# Mutating a nanobody against a cupin domain

The target is a Cupin type-2 domain-containing protein.

Target sequence: MKIIRSKSFTGDRAWAALDIANMNGITTRLHWTDQPYKWHVNDGEEVFVVLDGQVRMCYREEGVEKETLLEAGDIFYAAVGTEHVARPLGEARILVIETEGSV

Starting nanobody, numbered sequentially along the chain: QVQLVETGGGLVQAGGSLRLSCAASGRTLEYYDVAWFRQAPGTEREFVALIDAFDYIKYADSVKGRFVISRDNDKNMAYLQMNSLKSEDTAIYYCGAYTHPPGTTYYSDSAYKYWGQGTQVTVSS

Predicted structure:
């Protein structure tokens, strides 16, 4: 058993992860970042929970580029094939639940 | 799943050079951190080098200045250029990959999920 204080996690590199659990191939990881990710098309389902800070999520729906601000407590769900990029505003701490090894 | 295959090992004289390659299939390495580890007989796997998905690079102190890690995402390859080889570098070299191993443990082999079969490097005096 362990307690993870998400606001205390600071990584030594962008999107540094802390492994929390692997439940039958579904990983739960805490990320720290102060840099944008990369535009990508996910190949597994992803649940993206902002725990601290703010993240500007850029994504495409029906070929139309959209953007929304995610604050602490907000959840972004990406079905397989969702084209998106997460852009933190300053530092952010994010819980990511997804298929092990997926993007 | 990601499948990894190392190549480029062999026998080389001390002071020589070798380039190891890690070829990936199944998924693109673009979003993966790639690390090289090595294992000499009777020892545990030892961290050698990391290149992460954002081109952050880290080396073990024992190889710093002599080895260069790189990647070519277009070819789905990672490389380890080994220069000024010493007998102490004799080992089986493994490439490992995973999506962003924990920042406090990237030097541990337990942080990587996918591994190649290894390639032998032998440095003769």

Every structure and every effect on binding described here is a computed prediction, not a measurement.

## 1. Phe54Leu

Is the Phe54Leu variant a weaker or stronger partner for the target than the starting baseline?

Stronger, the prediction says. In CDR2, Phe54 lies against target Trp15, Tyr37 and Lys38, while leucine keeps only Tyr37 and Lys38. The smaller side chain may fit more comfortably, though the contacts alone do not explain the gain. Leu54 joins the baseline.

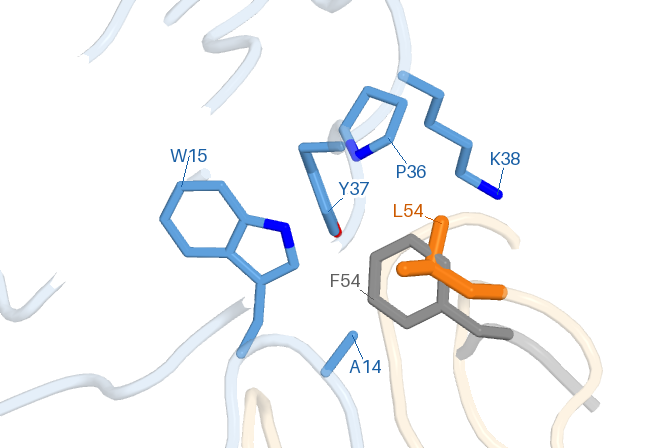
Phe54Leu near target Trp15, Tyr37 and Lys38, with the old side chain gray, the new one orange and target residues blue. The close-ups each come from a single predicted structure, whose polar contacts are dashed; the text follows the consensus of the predictions, so the two can differ.

## 2. Glu30Val, Pro102Tyr, Gly103Ile

True or false: with Glu30Val, Pro102Tyr and Gly103Ile, the nanobody no longer binds as well as the baseline.

True; it is predicted to bind less well. In CDR1, Val30 keeps the backbone hydrogen bond to target Lys38. In CDR3, Pro102 and Gly103 only graze target Ala17, whereas Tyr102 reaches target Arg29 and Glu98, and the Ile103 backbone bonds to target Arg13. The loop seems to settle differently, perhaps less favorably, but no single mutation can be blamed. The baseline stands.

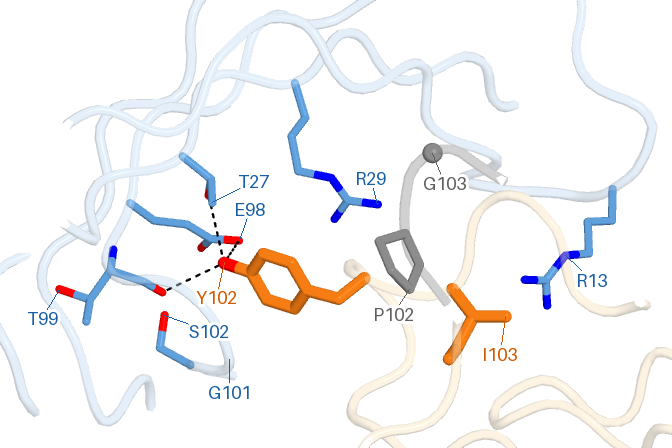
Pro102Tyr and Gly103Ile near target Arg13, Arg29 and Glu98, with the old binder laid onto the new pose.

## 3. Tyr56Trp

Briefly, what does Tyr56Trp do to binding?

It has essentially no predicted effect. Either ring at this CDR2 position rests against target Arg13. Both offer an aromatic face suited to arginine, so the larger ring apparently adds little. The baseline keeps Tyr56.

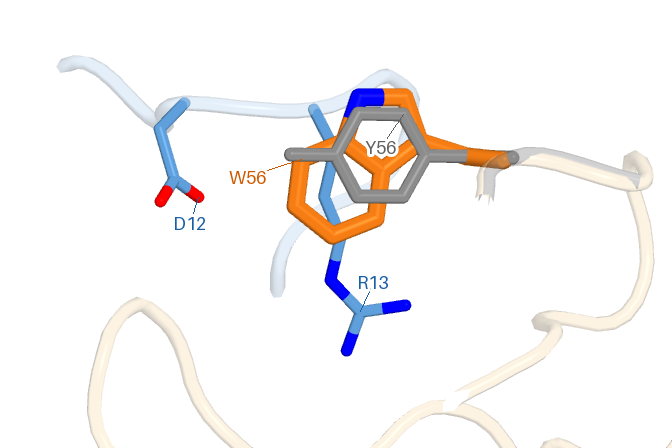
Tyr56Trp beside target Asp12 and Arg13.

## 4. Asp52Pro, Gly103Arg, Tyr114His

What impact do Asp52Pro, Gly103Arg and Tyr114His have on binding strength?

Predicted strength falls sharply. In the baseline, Asp52 of CDR2 forms a salt bridge with target Arg13, while Gly103 and Tyr114 of CDR3 hardly meet the target. The variant cannot be placed reliably, so its contacts are unknown. Proline removes the bridging charge and restricts the backbone, a plausible but unisolated cause. Nothing is kept.

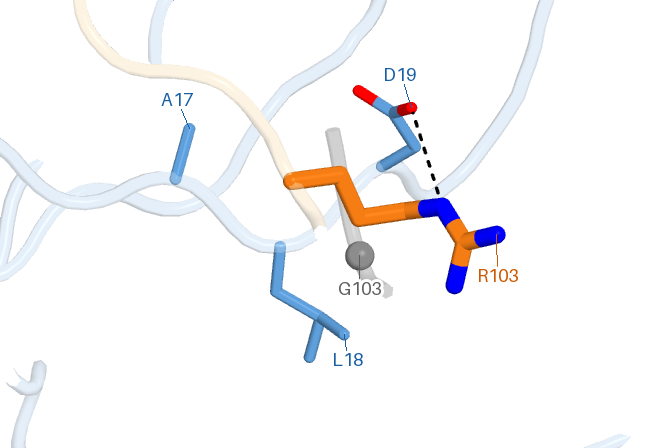
Gly103Arg with target Ala17, Leu18 and Asp19.

## 5. Tyr56Trp, Pro102Asp, Gly103Tyr

Tyr56Trp, Pro102Asp and Gly103Tyr together would impair recognition of the target. True?

Not true; recognition is expected to improve. Where Gly103 merely brushes the target, Tyr103 spreads over target Phe9, Gly11 and Ala16 through Leu18, and pairs backbone to backbone with Ala17. Asp102 replaces proline's faint contact with a hydrogen bond to the backbone of target Asp19, despite their like charges. Trp56 stays against target Arg13.

Since Tyr56Trp alone changes little, the CDR3 pair probably supplies the gain, though their shares cannot be separated. All three mutations enter the baseline.

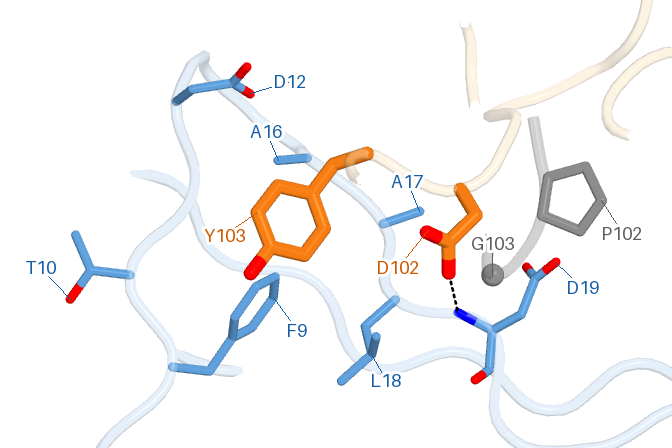
Gly103Tyr and Pro102Asp near target Phe9, Ala17, Leu18 and Asp19, with the old binder laid onto the new pose.

## 6. Thr99Arg, Tyr107Glu

Does the variant with Thr99Arg and Tyr107Glu retain, exceed or fall short of the baseline's binding?

It exceeds it, as modelled. In CDR3, Arg99 preserves threonine's backbone hydrogen bond to target Arg29. Its long, positive side chain adds a salt bridge to target Glu98, a hydrogen bond to the backbone of target Ser102 and contact with target Val103.

Neither residue at binder position 107 touches the target steadily, but neighboring Tyr106 now engages target Asp12 and Arg13. Arg99 is the likelier contributor, although Glu107 could help indirectly. Both join the baseline.

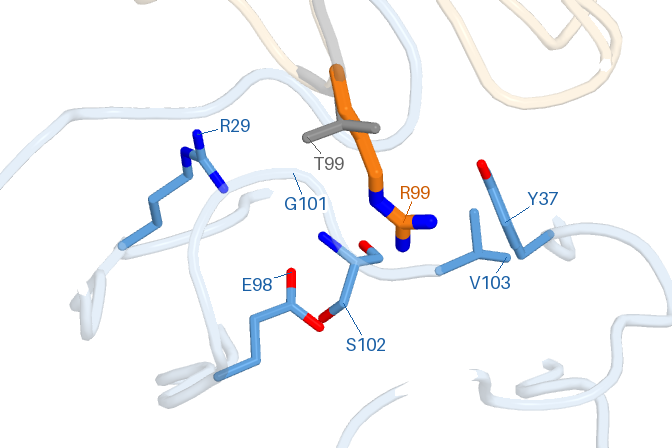
Thr99Arg among target Arg29, Glu98, Ser102 and Val103.

## 7. Arg27Tyr, Leu54Asn

Do Arg27Tyr and Leu54Asn make a weaker or stronger partner?

Weaker, by prediction. Arg27 in CDR1 forms a salt bridge with target Asp43 and bonds to the backbone of target Gly101; tyrosine holds no lasting contact. Polar Asn54 keeps leucine's contact with target Tyr37 but loses Lys38. Either loss could matter, and neither mutation is kept.

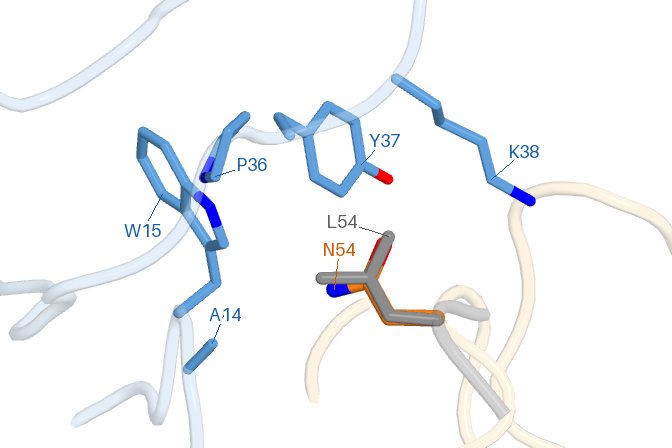
Leu54Asn near target Trp15, Tyr37 and Lys38.

## 8. Tyr103Trp

True or false: with Tyr103Trp, the nanobody binds less well than the baseline.

False; computed binding is about the same. Tryptophan preserves the contacts with target Phe9, Ala17 and Leu18, including the backbone pairing, and also reaches Gly11 and Asp12. The extra surface apparently brings no net benefit, so Tyr103 stays.

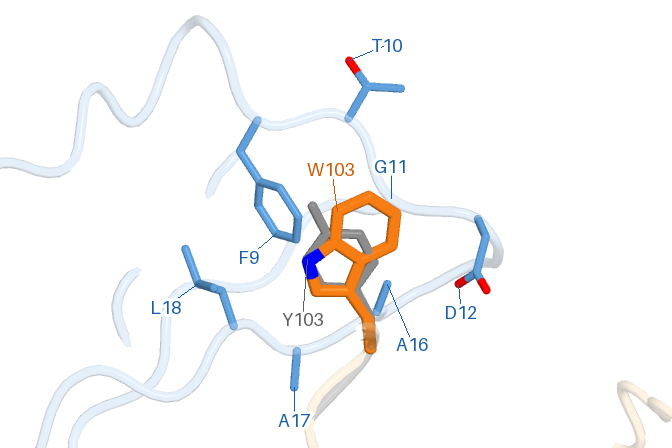
Tyr103Trp beside target Phe9, Gly11, Asp12, Ala17 and Leu18.

## 9. His100Gln

In short, how does His100Gln affect binding?

Hardly at all, in the prediction. His100 in CDR3 leans on target Arg29, His31 and Tyr37. Glutamine gives up that packing but keeps the backbone hydrogen bond to Arg29, suggesting that the ring is dispensable. The baseline is unchanged.

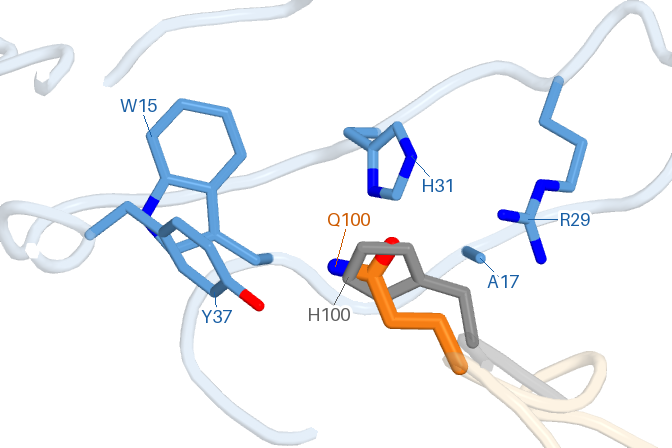
His100Gln near target Arg29, His31 and Tyr37.

## 10. Tyr103Gln

What is the impact of Tyr103Gln on binding strength?

Modelled strength is about unchanged. Glutamine loses tyrosine's packing against target Ala17 and Leu18, but still meets Phe9 and adds a hydrogen bond to the Asp12 backbone. Tyrosine, tryptophan and glutamine all touch target Phe9 and pair with the Ala17 backbone, which may matter more than aromaticity. The baseline retains Tyr103.

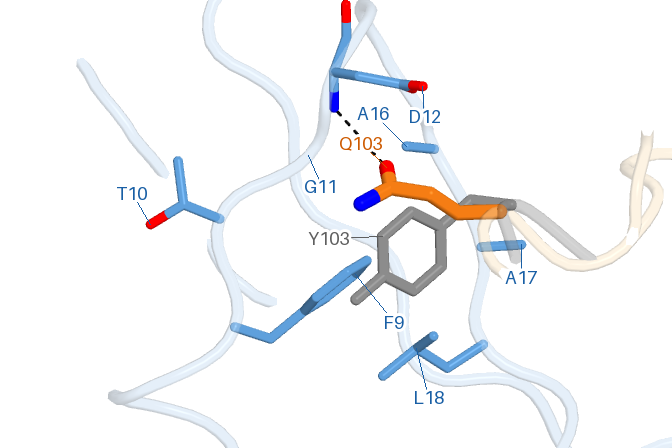
Tyr103Gln beside target Phe9, Asp12 and Ala17.

## 11. Asp33Tyr, Arg99Phe

Asp33Tyr with Arg99Phe would impair recognition. True?

True; predicted recognition suffers. In CDR1, Tyr33 exchanges aspartate's salt bridge with target Arg13 for a hydrogen bond and packing. Phe99 sits against target Arg29, Ser102 and Val103, but lacks arginine's hydrogen bonds and its bridge to target Glu98. Neutral rings seem to be poor substitutes for one or both charge pairs. The baseline stands.

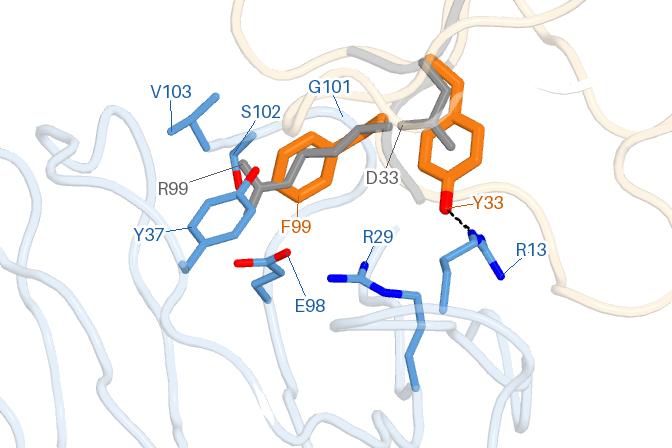
Arg99Phe and Asp33Tyr with target Arg13, Arg29 and Glu98.

## 12. Leu50Asn, Pro101Leu, Tyr103Gln

With Leu50Asn, Pro101Leu and Tyr103Gln, does binding match, exceed or fall short of the baseline's?

It is predicted to fall far short. In CDR2, Asn50 turns a glancing contact with target Arg13 into a hydrogen bond, while Leu101 in CDR3, like proline, scarcely reaches the target. Gln103 now engages target Asp12, without the Phe9 contact or Ala17 pairing that it keeps as a lone mutation. Binder Pro101 may hold the loop in shape, but this variant does not isolate it. Nothing carries forward.

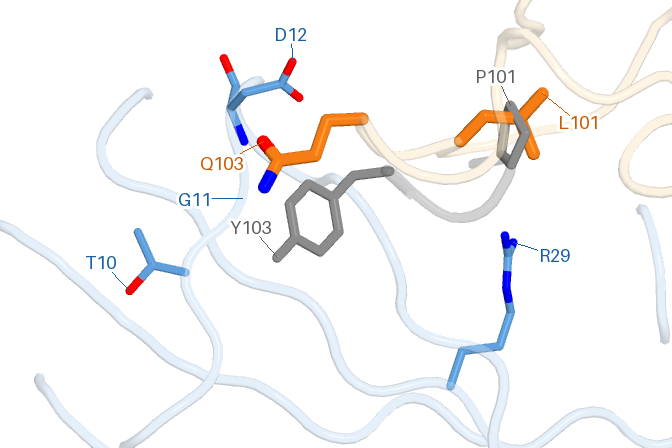
Tyr103Gln and Pro101Leu near target Asp12 and Arg29, with the old binder laid onto the new pose.

## 13. Asp102Lys, Tyr103Trp

Is the variant with Asp102Lys and Tyr103Trp a weaker or stronger partner?

Much weaker, as computed. Lysine might seem the natural match for target Asp19, yet it only rests against it, forming no salt bridge and losing aspartate's hydrogen bond to that residue's backbone. Trp103 still pairs with target Ala17, though it loses Leu18. Because Tyr103Trp alone is tolerated, Lys102 or the combination is probably responsible. The baseline keeps Asp102 and Tyr103.

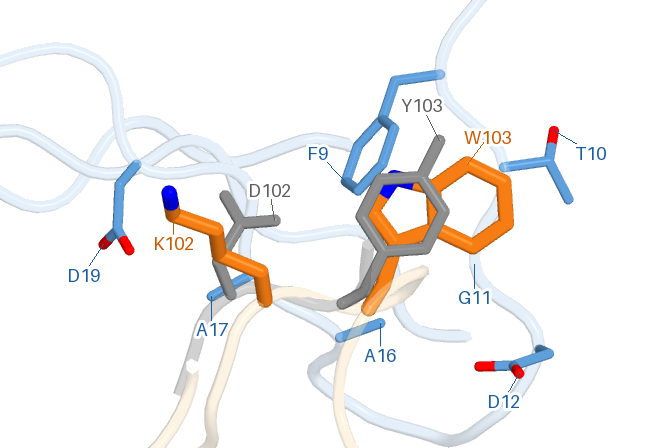
Tyr103Trp and Asp102Lys beside target Phe9, Ala17 and Asp19.

## 14. Asp33Glu, Asp52Tyr

True or false: with Asp33Glu and Asp52Tyr, the nanobody no longer binds as well as the baseline.

True; it is expected to bind less well. Both aspartates form salt bridges with target Arg13. Glu33 keeps the charge but has no stable contact, and Tyr52 offers Arg13 only a hydrogen bond and packing. Glutamate may be too long, or the tyrosine may disturb the arrangement. Neither is adopted.

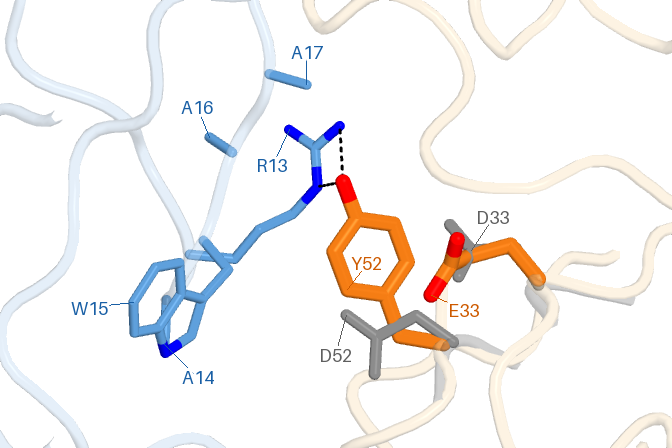
Asp52Tyr and Asp33Glu near target Arg13, Ala14 and Trp15.

## 15. Glu30Ser, Tyr98Val

Briefly, what do Glu30Ser and Tyr98Val mean for binding?

No appreciable change is predicted. Ser30 keeps the hydrogen bond to target Lys38, which uses the binder's backbone. In CDR3, Val98 loses tyrosine's hydrogen bond and packing with target Glu100. That contact may be expendable because binder Lys113 also engages Glu100 in the baseline, through a salt bridge. The baseline is unchanged.

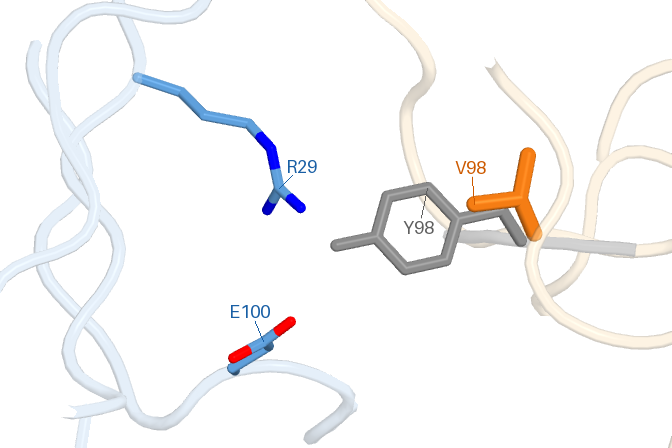
Tyr98Val near target Arg29 and Glu100.

## 16. Leu50Tyr, Asp52Ser, Tyr106Asp

How do Leu50Tyr, Asp52Ser and Tyr106Asp affect binding strength?

Computed strength drops greatly. Tyr50, like leucine, only skims target Arg13. Ser52 loses the salt bridge to that arginine, and the bridge from binder Asp33 disappears too. Asp106 forms its own bridge to Arg13 but gives up tyrosine's hold on target Asp12. The new charge pair apparently cannot replace the original network, and the baseline stands.

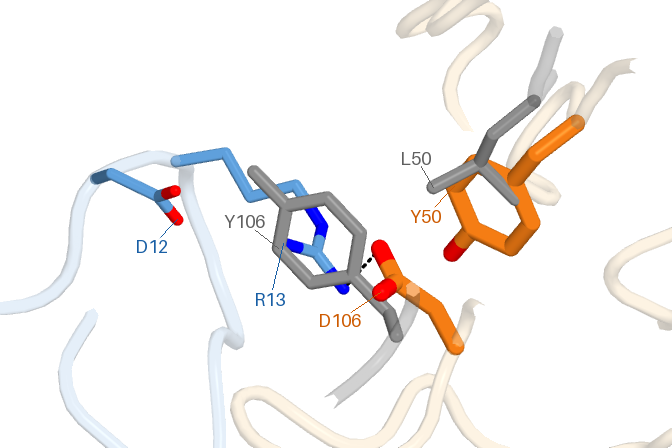
Tyr106Asp and Leu50Tyr beside target Asp12 and Arg13.

## 17. Arg27Asn, Tyr103Trp, Tyr106His

Arg27Asn, Tyr103Trp and Tyr106His would impair recognition. True?

True, and the predicted loss is large. Asn27 lacks the charge and reach that link arginine to target Asp43 and Gly101. His106 loses tyrosine's hydrogen bond to target Asp12 and only brushes Arg13. Trp103, tolerated alone, gains a bond to target Asp12, so the damage more likely comes from binder position 27, 106 or both. None is kept.

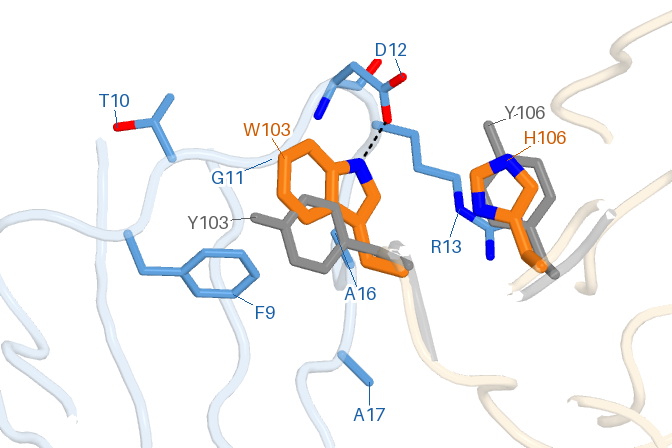
Tyr103Trp and Tyr106His near target Phe9, Asp12, Arg13 and Ala17.

## 18. Asp52Val, Tyr103Trp, Tyr106Ala

Does the variant with Asp52Val, Tyr103Trp and Tyr106Ala retain, exceed or fall short of the baseline's binding?

It falls far short in the prediction. Trp103 keeps the pairing with target Ala17, but Val52 and Ala106 make only marginal contact with target Arg13. The salt bridges from binder positions 33 and 52 vanish, as does Tyr106's bond to target Asp12. Losing this network probably explains the decline. The baseline stands.

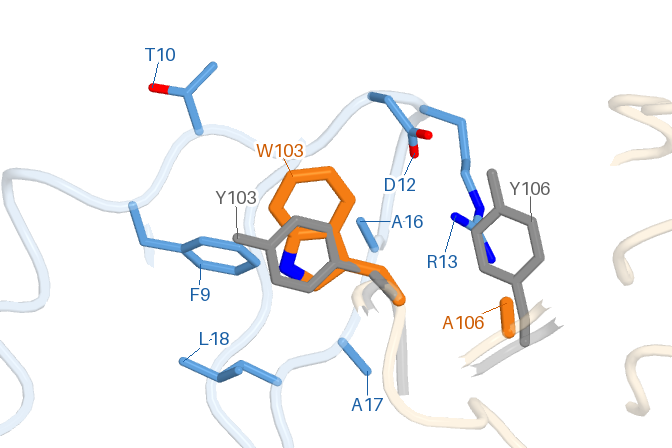
Tyr103Trp and Tyr106Ala beside target Phe9, Asp12, Arg13 and Leu18.

## What the target wants

The best design is variant 6, carrying Phe54Leu, Tyr56Trp, Thr99Arg, Pro102Asp, Gly103Tyr and Tyr107Glu. It is predicted to bind far better than the starting nanobody, with a confidently modelled interface.

Final sequence: QVQLVETGGGLVQAGGSLRLSCAASGRTLEYYDVAWFRQAPGTEREFVALIDALDWIKYADSVKGRFVISRDNDKNMAYLQMNSLKSEDTAIYYCGAYRHPDYTTYESDSAYKYWGQGTQVTVSS

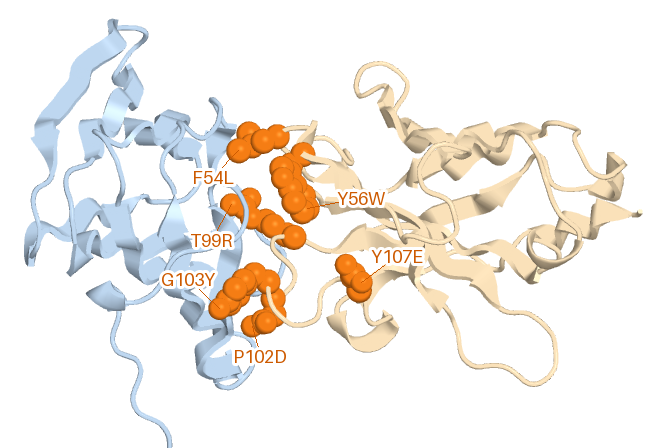
The whole final complex, with the target pale blue, the binder pale orange and side chains that differ from the start as orange spheres.

The predictions favor a binder that surrounds target Arg13 with short acids at positions 33 and 52 and aromatic rings at 56 and 106, with Tyr106 also bonding to target Asp12. They favor arginines at binder positions 27 and 99, facing target Asp43 and Glu98, and leucine over phenylalanine at 54. In CDR3, they favor Pro101 and Asp102, followed by tyrosine, tryptophan or glutamine that touches target Phe9 and pairs with the Ala17 backbone. The side chains at binder positions 30, 98 and 100 appear more forgiving.

The predictions argue against removing those salt bridges, shrinking binder Tyr106, replacing binder Pro101 or putting lysine at 102 on charge logic alone. These warnings are inferred from combined mutations, and the most consistent concerns binder Asp52: every variant that replaces it is predicted to bind less well.